The binder, an antibody Fv, covers a helical face of a coiled coil domain-containing protein from Nitrosomonas sp. This surface is rich in acidic side chains, interspersed with basic ones and small patches of alanine and threonine. All structures and outcomes here are computer predictions, untested by experiment.

Target sequence: MLPEDKKAYLQKITDQLTEWEAKIDTLKAKGEHLAEEAKQEFEEQMAEMNEKRAELSAYLDELTDKADDLWEDVKEEAEEKWDQISATVDHFISKFK

Starting design: VH: EVQLQQSGAELVRPGALVKLSCKASGFDLTKFRIHWVKQRPEQGLELIGWIYLAEGVAIYDPKFQDKASITADTSSNTAYLQLSSLTSEDTAVYYCARKRHGALDYWGQGTTLTVSS VL: DIKMTQSPSSMSASLGESVTITCKASRDVYNELSWYQQKPWKSPKTLIYYASRLADGVPSRFSGSGSGQDYSLTISSLESDDTATYYCLQTFSAIPTFGSGTKLELK

Modelled complex:
Amino acid sequence: MLPEDKKAYLQKITDQLTEWEAKIDTLKAKGEHLAEEAKQEFEEQMAEMNEKRAELSAYLDELTDKADDLWEDVKEEAEEKWDQISATVDHFISKFK
Amino acid sequence: EVQLQQSGAELVRPGALVKLSCKASGFDLTKFRIHWVKQRPEQGLELIGWIYLAEGVAIYDPKFQDKASITADTSSNTAYLQLSSLTSEDTAVYYCARKRHGALDYWGQGTTLTVSS
Amino acid sequence: DIKMTQSPSSMSASLGESVTITCKASRDVYNELSWYQQKPWKSPKTLIYYASRLADGVPSRFSGSGSGQDYSLTISSLESDDTATYYCLQTFSAIPTFGSGTKLELK
Repeated sequence: MLPEDKKAYLQKITDQLTEWEAKIDTLKAKGEHLAEEAKQEFEEQMAEMNEKRAELSAYLDELTDKADDLWEDVKEEAEEKWDQISATVDHFISKFK
Repeated sequence: EVQLQQSGAELVRPGALVKLSCKASGFDLTKFRIHWVKQRPEQGLELIGWIYLAEGVAIYDPKFQDKASITADTSSNTAYLQLSSLTSEDTAVYYCARKRHGALDYWGQGTTLTVSS
Repeated sequence: DIKMTQSPSSMSASLGESVTITCKASRDVYNELSWYQQKPWKSPKTLIYYASRLADGVPSRFSGSGSGQDYSLTISSLESDDTATYYCLQTFSAIPTFGSGTKLELK
């Protein structure tokens, strides 16, 4: 695996995490006026998404530390986790838009 | 490299208005939430509010709703904190900070505001 | 509005000891909690984010733990450079709130 391919992949995920955090904070600000019941559902969904973001962040740390000769196996698993987390985040954002 | 450079110390009279600045370098300020934090002498940290210019959002702790106004200028990559109707209670160090990954990861050096008659 | 109850307000400890500082939130903040170190006349420095993740460049003798409403910062093998005031911050709500701070002094 070329070091530049690994670096580009990690940068892509890091940029997306930054963008998702900003979108979530925007929703927090807009959700400040929600009725109490809707607010609780919003908070529960936000908590679920924070767990998924934390999982991906931990996986990025692990990817950064792995030797390049293991990258192809790790990349396949990373893409699977990415797809799961991306679907969860997109669903959350669309639900509370 | 990421930096937040704040404007210099201010000495102002009660009742005046002041505008503090926080210039970002090494990143696009509009893509992050920029927070303002107050610290009175020998006291703790208080969150004033934050701005996210990309979405046109500025939000304030209710304690500062009638005291503070947070703005930003994309062309200069600079955030601003305006404080009005100054009193001795406003004497403090004011920090700006960027939020990323659930924390305020970069802080400005602080601006000391002294309100004195 | 989420209140953060930080304790103790001050403490003394010896070089090489381990200390723990706690923050209790008035409600679940779902690990959206960070810890900061501040030395006199300096800006705060990030130590921990997401309750337990070590910030870049921070020594591994700092660690964070907790969940729900109860969070802790542990500093093992205290060094003289650790004399500072420590703050927690919750960022779960739209308006983040700080704990009141813990002043750590070495004996």

Antibody residues are marked VH or VL and numbered sequentially along each chain; unmarked residues belong to the target. Each step makes one or more swaps in the template, the best design so far, and is judged against it.

Step 1 is VH p.Lys99Phe. This CDR-H3 lysine forms a salt bridge with Asp25 and lies near the like-charged Lys28. The predicted effect is strongly negative, and the variant cannot be placed reliably on the target. Phenylalanine cannot pair with a carboxylate, so the salt bridge probably outweighs any repulsion from Lys28.

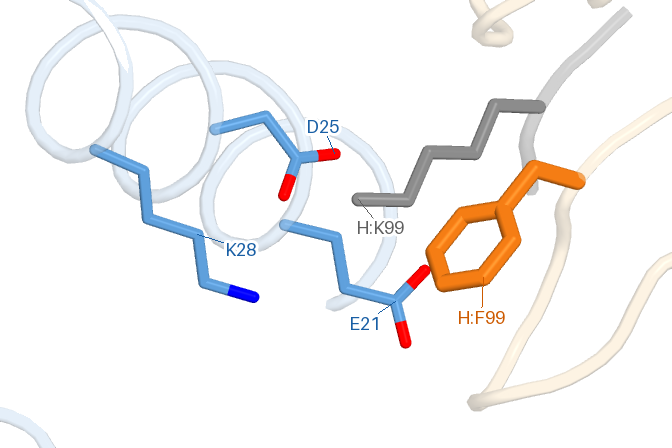
VH p.Lys99Phe near Glu21, Asp25 and Lys28, with the old side chain gray, the new one orange and target residues blue. The close-ups each come from a single predicted structure, whose polar contacts are dashed; the description keeps to bonds found in a majority of the models.

Step 2, VH p.Ile59Phe, replaces a CDR-H2 isoleucine resting on Ala29. Here the predicted effect is large and negative. The ring still meets Ala29 and some polar contacts form elsewhere, but VH Arg33 loses Glu21 and VH Trp50 loses Asp25. Its bulk may displace these neighbours.

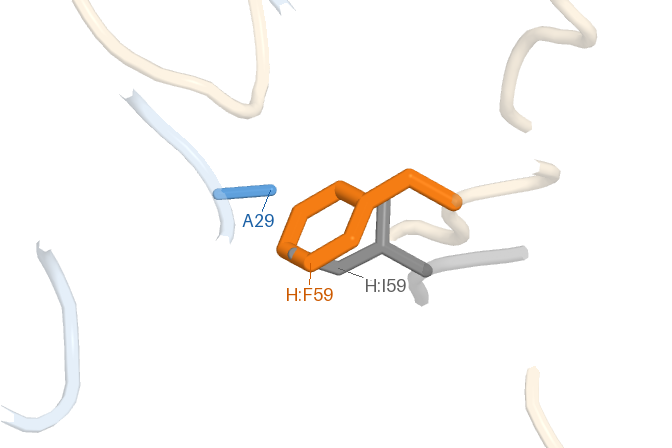
VH p.Ile59Phe beside Ala29.

Step 3 combines VL p.Arg27Thr, p.Tyr30Trp, p.Arg53Ile and p.Ser93Gln. In the template, VL Arg27 pairs with Glu43, VL Tyr30 lies against Ala47, VL Arg53 contacts Ala58 and hydrogen-bonds to the Ala54 backbone, and VL Ser93 grazes Lys28. The predicted effect is sharply negative, with no dependable binding mode. Removing arginines opposite an acidic surface may hurt, but no single swap can be blamed.

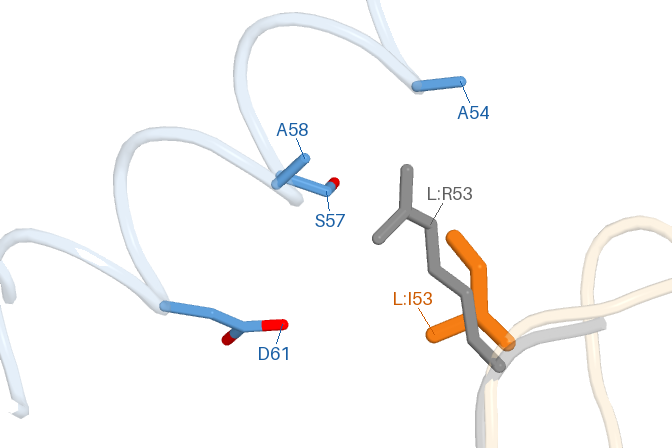
VL p.Arg53Ile with Ala54, Ser57, Ala58 and Asp61.

Step 4 is VL p.Tyr50Glu, at a CDR-L2 tyrosine with no lasting target contact. The predicted effect is positive, and this variant becomes the template. The glutamate forms a salt bridge with the target's Arg53 and leans on Ala54, while VL Phe92 reaches Ala47. Giving an idle position a partner of opposite charge likely explains the gain.

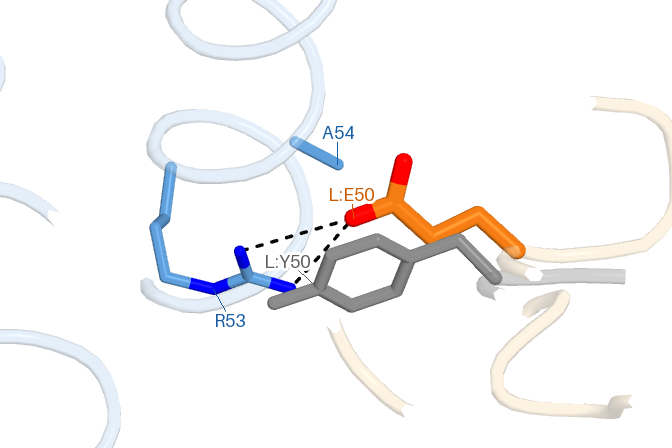
VL p.Tyr50Glu facing the target's Arg53 and Ala54.

Step 5 joins VH p.Gly102Lys with VL p.Tyr30Arg, p.Arg53Pro and p.Ala94Gly. The backbone of VH Gly102 bonds to Glu21, and VL Tyr30 covers Ala47. VL Arg53 now touches Ala58 and pairs with Asp61, while VL Ala94 meets Lys28 and Glu32. Together they have a strongly negative predicted effect, leaving the complex uncertain. Proline and glycine could disturb the loop shapes, though the cause is unresolved.

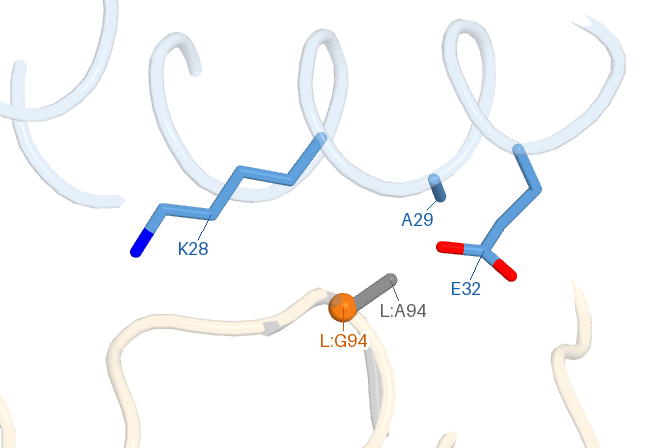
VL p.Ala94Gly, laid onto the template's pose, near Lys28, Ala29 and Glu32.

Step 6, VH p.His101Ser, alters a CDR-H3 residue that holds Glu21 through a backbone hydrogen bond. The predicted effect is neutral, so the template stays. Serine keeps that bond, which presumably needs no particular side chain.

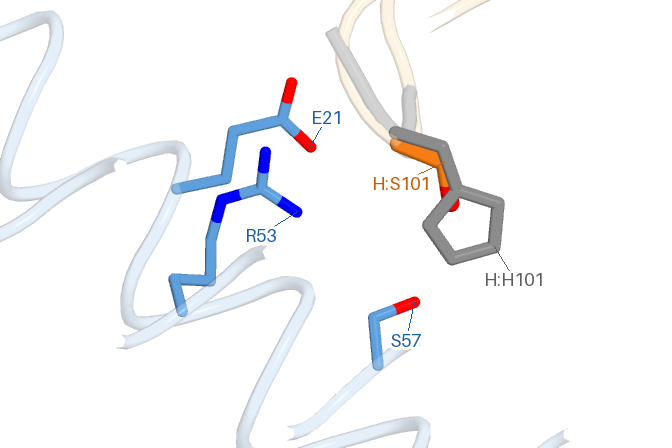
VH p.His101Ser with the target's Glu21, Arg53 and Ser57.

Step 7 brings together VH p.Arg33Thr, p.His101Ser and p.Gly102Phe with VL p.Glu50Tyr. VH Arg33, in CDR-H1, touches Ala22 and forms salt bridges with Glu21 and Asp25. VH His101 and Gly102 bond to Glu21 through their backbones, and VL Glu50 pairs with the target's Arg53. The predicted effect is positive, and all four swaps enter the template.

VH Thr33 keeps only Ala22, but VH Ser101 adds a hydrogen bond to Ser57, and VH Phe102 lies across Asn50, Arg53 and Ala54. The restored VL Tyr50 now bonds to Glu51 and touches Ala54, while CDR-H2 shifts its packing from Ala29 toward Thr26. These gains apparently outweigh the lost salt bridges, although the credit belongs to the set.

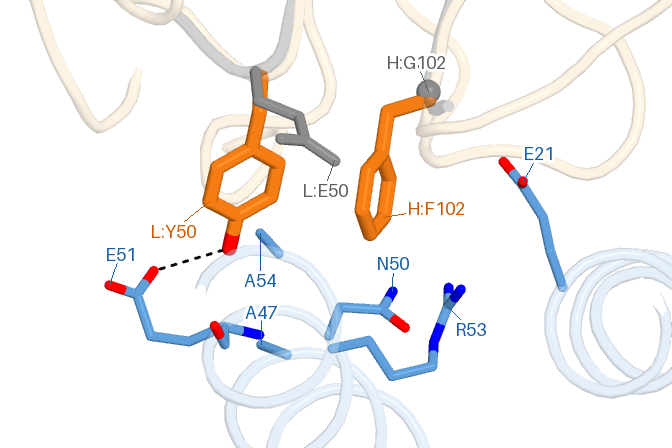
VL p.Glu50Tyr and VH p.Gly102Phe among the target's Glu21, Asn50, Glu51, Arg53 and Ala54.

In step 8, VH p.Lys31Phe replaces a CDR-H1 lysine that only brushes Thr18 and Ala22. The predicted effect is negligible, and the swap is dropped. The ring merely skims Thr18, probably too far out to bury useful surface.

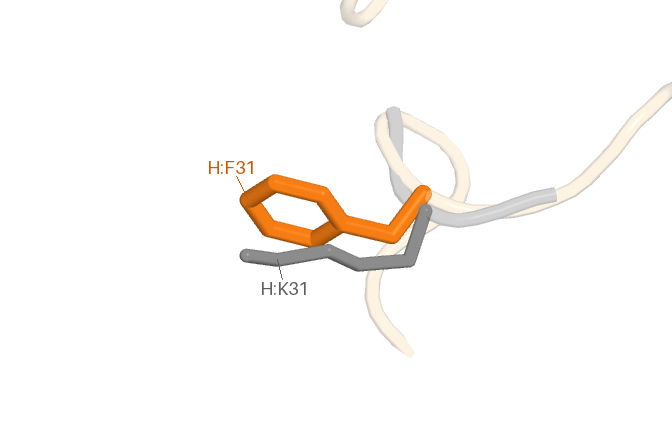
VH p.Lys31Phe, with no target residue close enough to be drawn.

Step 9 pairs VH p.Ser101Asn with VL p.Thr91Asp. The serine bonds to Glu21 and Ser57, and the CDR-L3 threonine has a backbone hydrogen bond with Lys28. With a neutral predicted effect, neither is kept. Both new residues preserve those bonds, suggesting tolerant positions, though VH Lys99 loses a salt bridge to Glu21 and VL Tyr50 a bond to Glu51.

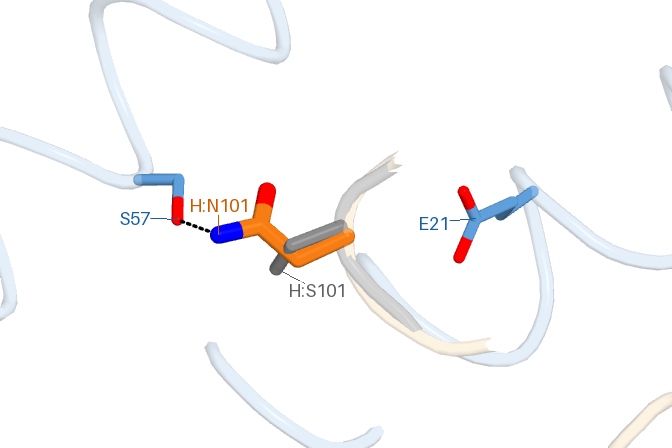
VH p.Ser101Asn between Glu21 and Ser57.

Step 10 tries VH p.Thr33Gln with VL p.Asn31Phe, p.Tyr50Pro and p.Ser93Asp. VH Thr33 sits on Ala22, and VL Tyr50 engages Glu51 and Ala54. VL Asn31 grazes Glu51, as VL Ser93 does Lys28 and Glu32. The predicted effect is heavily negative. The glutamine gains a bond to Asp25, but the proline loses hold of the target, the aspartate approaches the like-charged Glu32, and CDR-H2 packing on Thr26 is lost. Any of these setbacks could contribute.

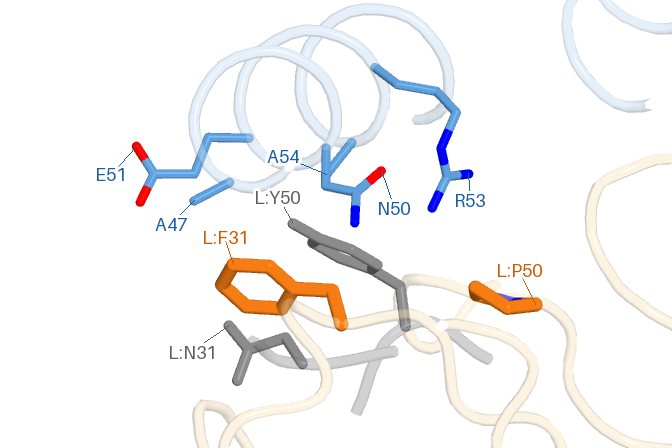
VL p.Tyr50Pro and p.Asn31Phe near the target's Ala47, Asn50, Glu51, Arg53 and Ala54.

Step 11 comprises VH p.Phe102Leu and VL p.Arg27Ala, p.Phe92Arg and p.Ser93Thr. VH Phe102 covers Asn50, Arg53 and Ala54; VL Arg27 pairs with Glu43; VL Phe92 rests on Glu43 and Met46; and VL Ser93 is marginal. This set's predicted effect is negative. VL Arg92 takes over the Glu43 salt bridge, but the leucine lies against Glu21 instead of the ring's patch, and VL Tyr50 loses its bonds to Glu51. The weakened hold on that helix is a plausible cause.

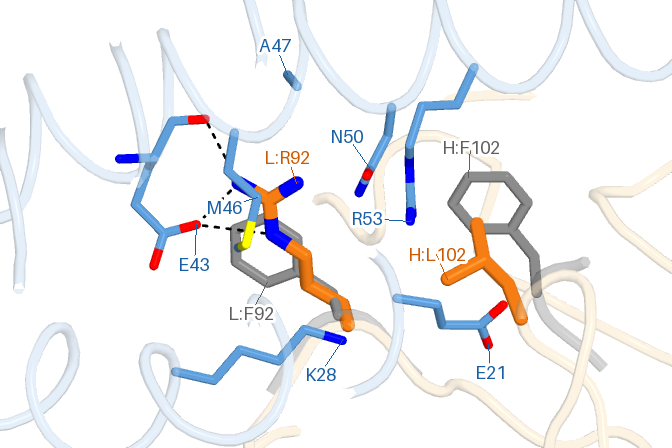
VL p.Phe92Arg and VH p.Phe102Leu with the target's Glu21, Lys28, Glu43, Met46, Asn50 and Arg53.

Step 12 makes VH p.Ile59Leu and p.Arg100Tyr. By now the isoleucine scarcely reaches Ala29, and the CDR-H3 arginine only skims Thr14 and Glu21. The predicted effect is positive, giving a new template. The leucine settles on Ala29, perhaps fitting where phenylalanine was too bulky, and the tyrosine lies over Leu17 and Thr18. Both turn loose contacts into nonpolar packing, so either may help.

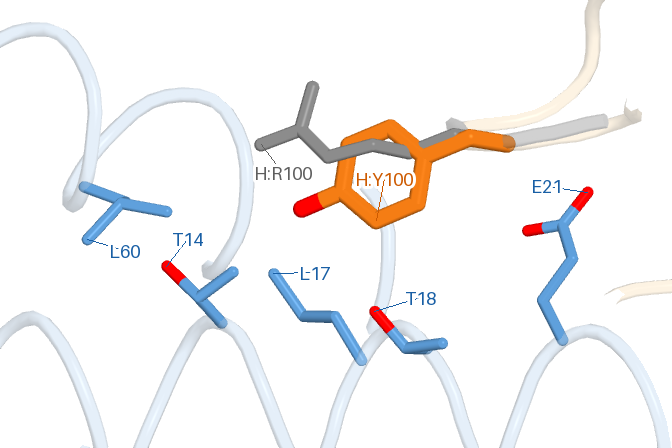
VH p.Arg100Tyr near Thr14, Leu17, Thr18, Glu21 and Leu60.

Step 13 tests VH p.Tyr52Leu and p.Ala103Gly with VL p.Tyr49Thr and p.Arg53Phe. VH Tyr52 covers Ala22 and Thr26, VH Ala103 brushes Glu21, the framework residue VL Tyr49 bonds to Asp61, and VL Arg53 holds Ala54. The predicted effect amounts to no change, and the template stands. Contacts with Thr26 and Asp61 disappear, but VL Phe53 spans Ala54 and Ala58, and VH Trp50 regains Ala29. Gains and losses may cancel.

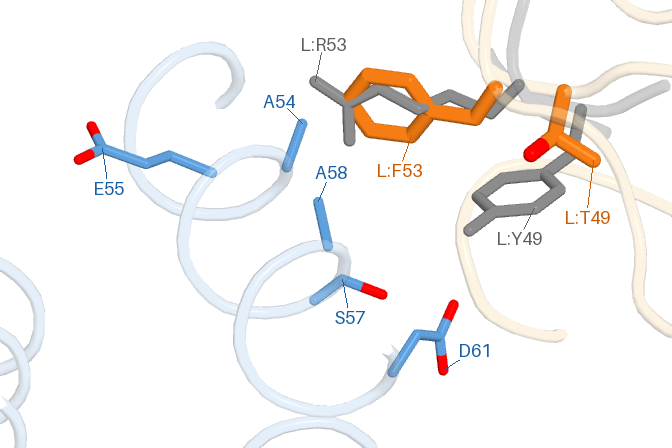
VL p.Arg53Phe and p.Tyr49Thr along Ala54, Glu55, Ser57, Ala58 and Asp61.

Step 14 applies VH p.Lys31Ser, p.Tyr100Arg and p.Phe102Tyr with VL p.Ala94Val. VH Lys31 is peripheral, VH Tyr100 covers Leu17 and Thr18, VH Phe102 covers Asn50, Arg53 and Ala54, and VL Ala94 meets Lys28, Ala29 and Glu32. A large negative effect is predicted. The arginine gives up the tyrosine's packing, and the valine loses a backbone bond to Glu32. VH Tyr102 bonds to Asn50 and Arg53 but leaves Ala54, while bonds to Ser57 and Asp61 vanish elsewhere. The new polar contacts seem not to repay these losses.

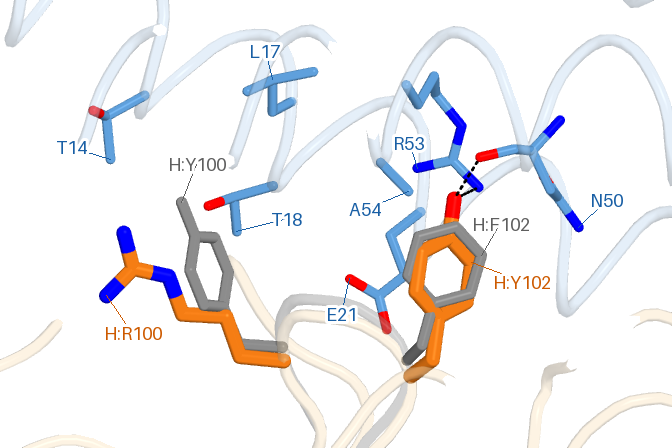
VH p.Phe102Tyr and p.Tyr100Arg with the target's Leu17, Thr18, Glu21, Asn50, Arg53 and Ala54.

Step 15, VH p.Tyr100Arg with p.Phe102Gly, replaces the rings lying over Leu17 and Thr18 and over Asn50, Arg53 and Ala54. The predicted effect is negative. The arginine only grazes the target, and the glycine retains just the backbone bond to Glu21. This supports the value of the rings as a pair without separating their shares.

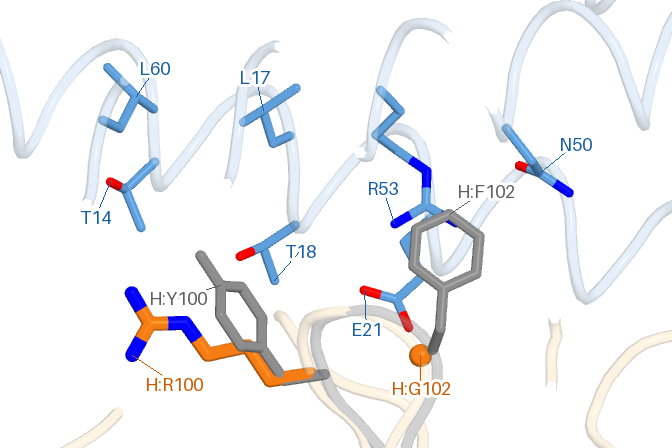
VH p.Tyr100Arg and p.Phe102Gly near the target's Leu17, Thr18, Glu21, Asn50 and Arg53.

The best design is the template from step 12, predicted to be far better than the start and modelled with a confident interface. It carries VH p.Arg33Thr, p.Ile59Leu, p.Arg100Tyr, p.His101Ser and p.Gly102Phe, while VL is back to its original sequence.

Final design: VH: EVQLQQSGAELVRPGALVKLSCKASGFDLTKFTIHWVKQRPEQGLELIGWIYLAEGVALYDPKFQDKASITADTSSNTAYLQLSSLTSEDTAVYYCARKYSFALDYWGQGTTLTVSS VL: DIKMTQSPSSMSASLGESVTITCKASRDVYNELSWYQQKPWKSPKTLIYYASRLADGVPSRFSGSGSGQDYSLTISSLESDDTATYYCLQTFSAIPTFGSGTKLELK

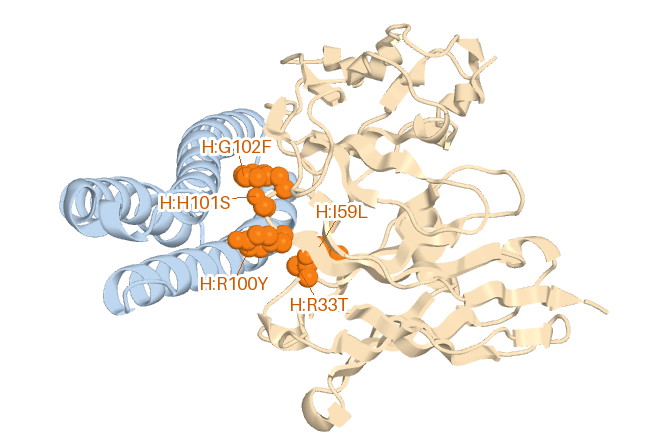
The whole final complex, with the target pale blue, the binder pale orange and side chains that differ from the start as orange spheres.

For this target, the predictions favor a CDR-H3 that combines charge with aromatic packing: lysine at VH 99 for Glu21 and Asp25, tyrosine at VH 100 over Leu17 and Thr18, and phenylalanine at VH 102 over Asn50, Arg53 and Ala54. VH 101 bonds through its backbone and accepts several polar residues. Around this core, the favored design has a small threonine at VH 33, leucine at VH 59 against Ala29, and a VL 50 residue with a polar partner, here tyrosine with Glu51. It also keeps the salt bridges from VL Arg27 to Glu43 and from VL Glu32 to Lys28.

The predictions argue against phenylalanine at VH 59 or 99 and against removing both CDR-H3 rings. Proline in CDR-L2 and an acidic residue near the target's Glu32 also look risky, though they appear only alongside other swaps.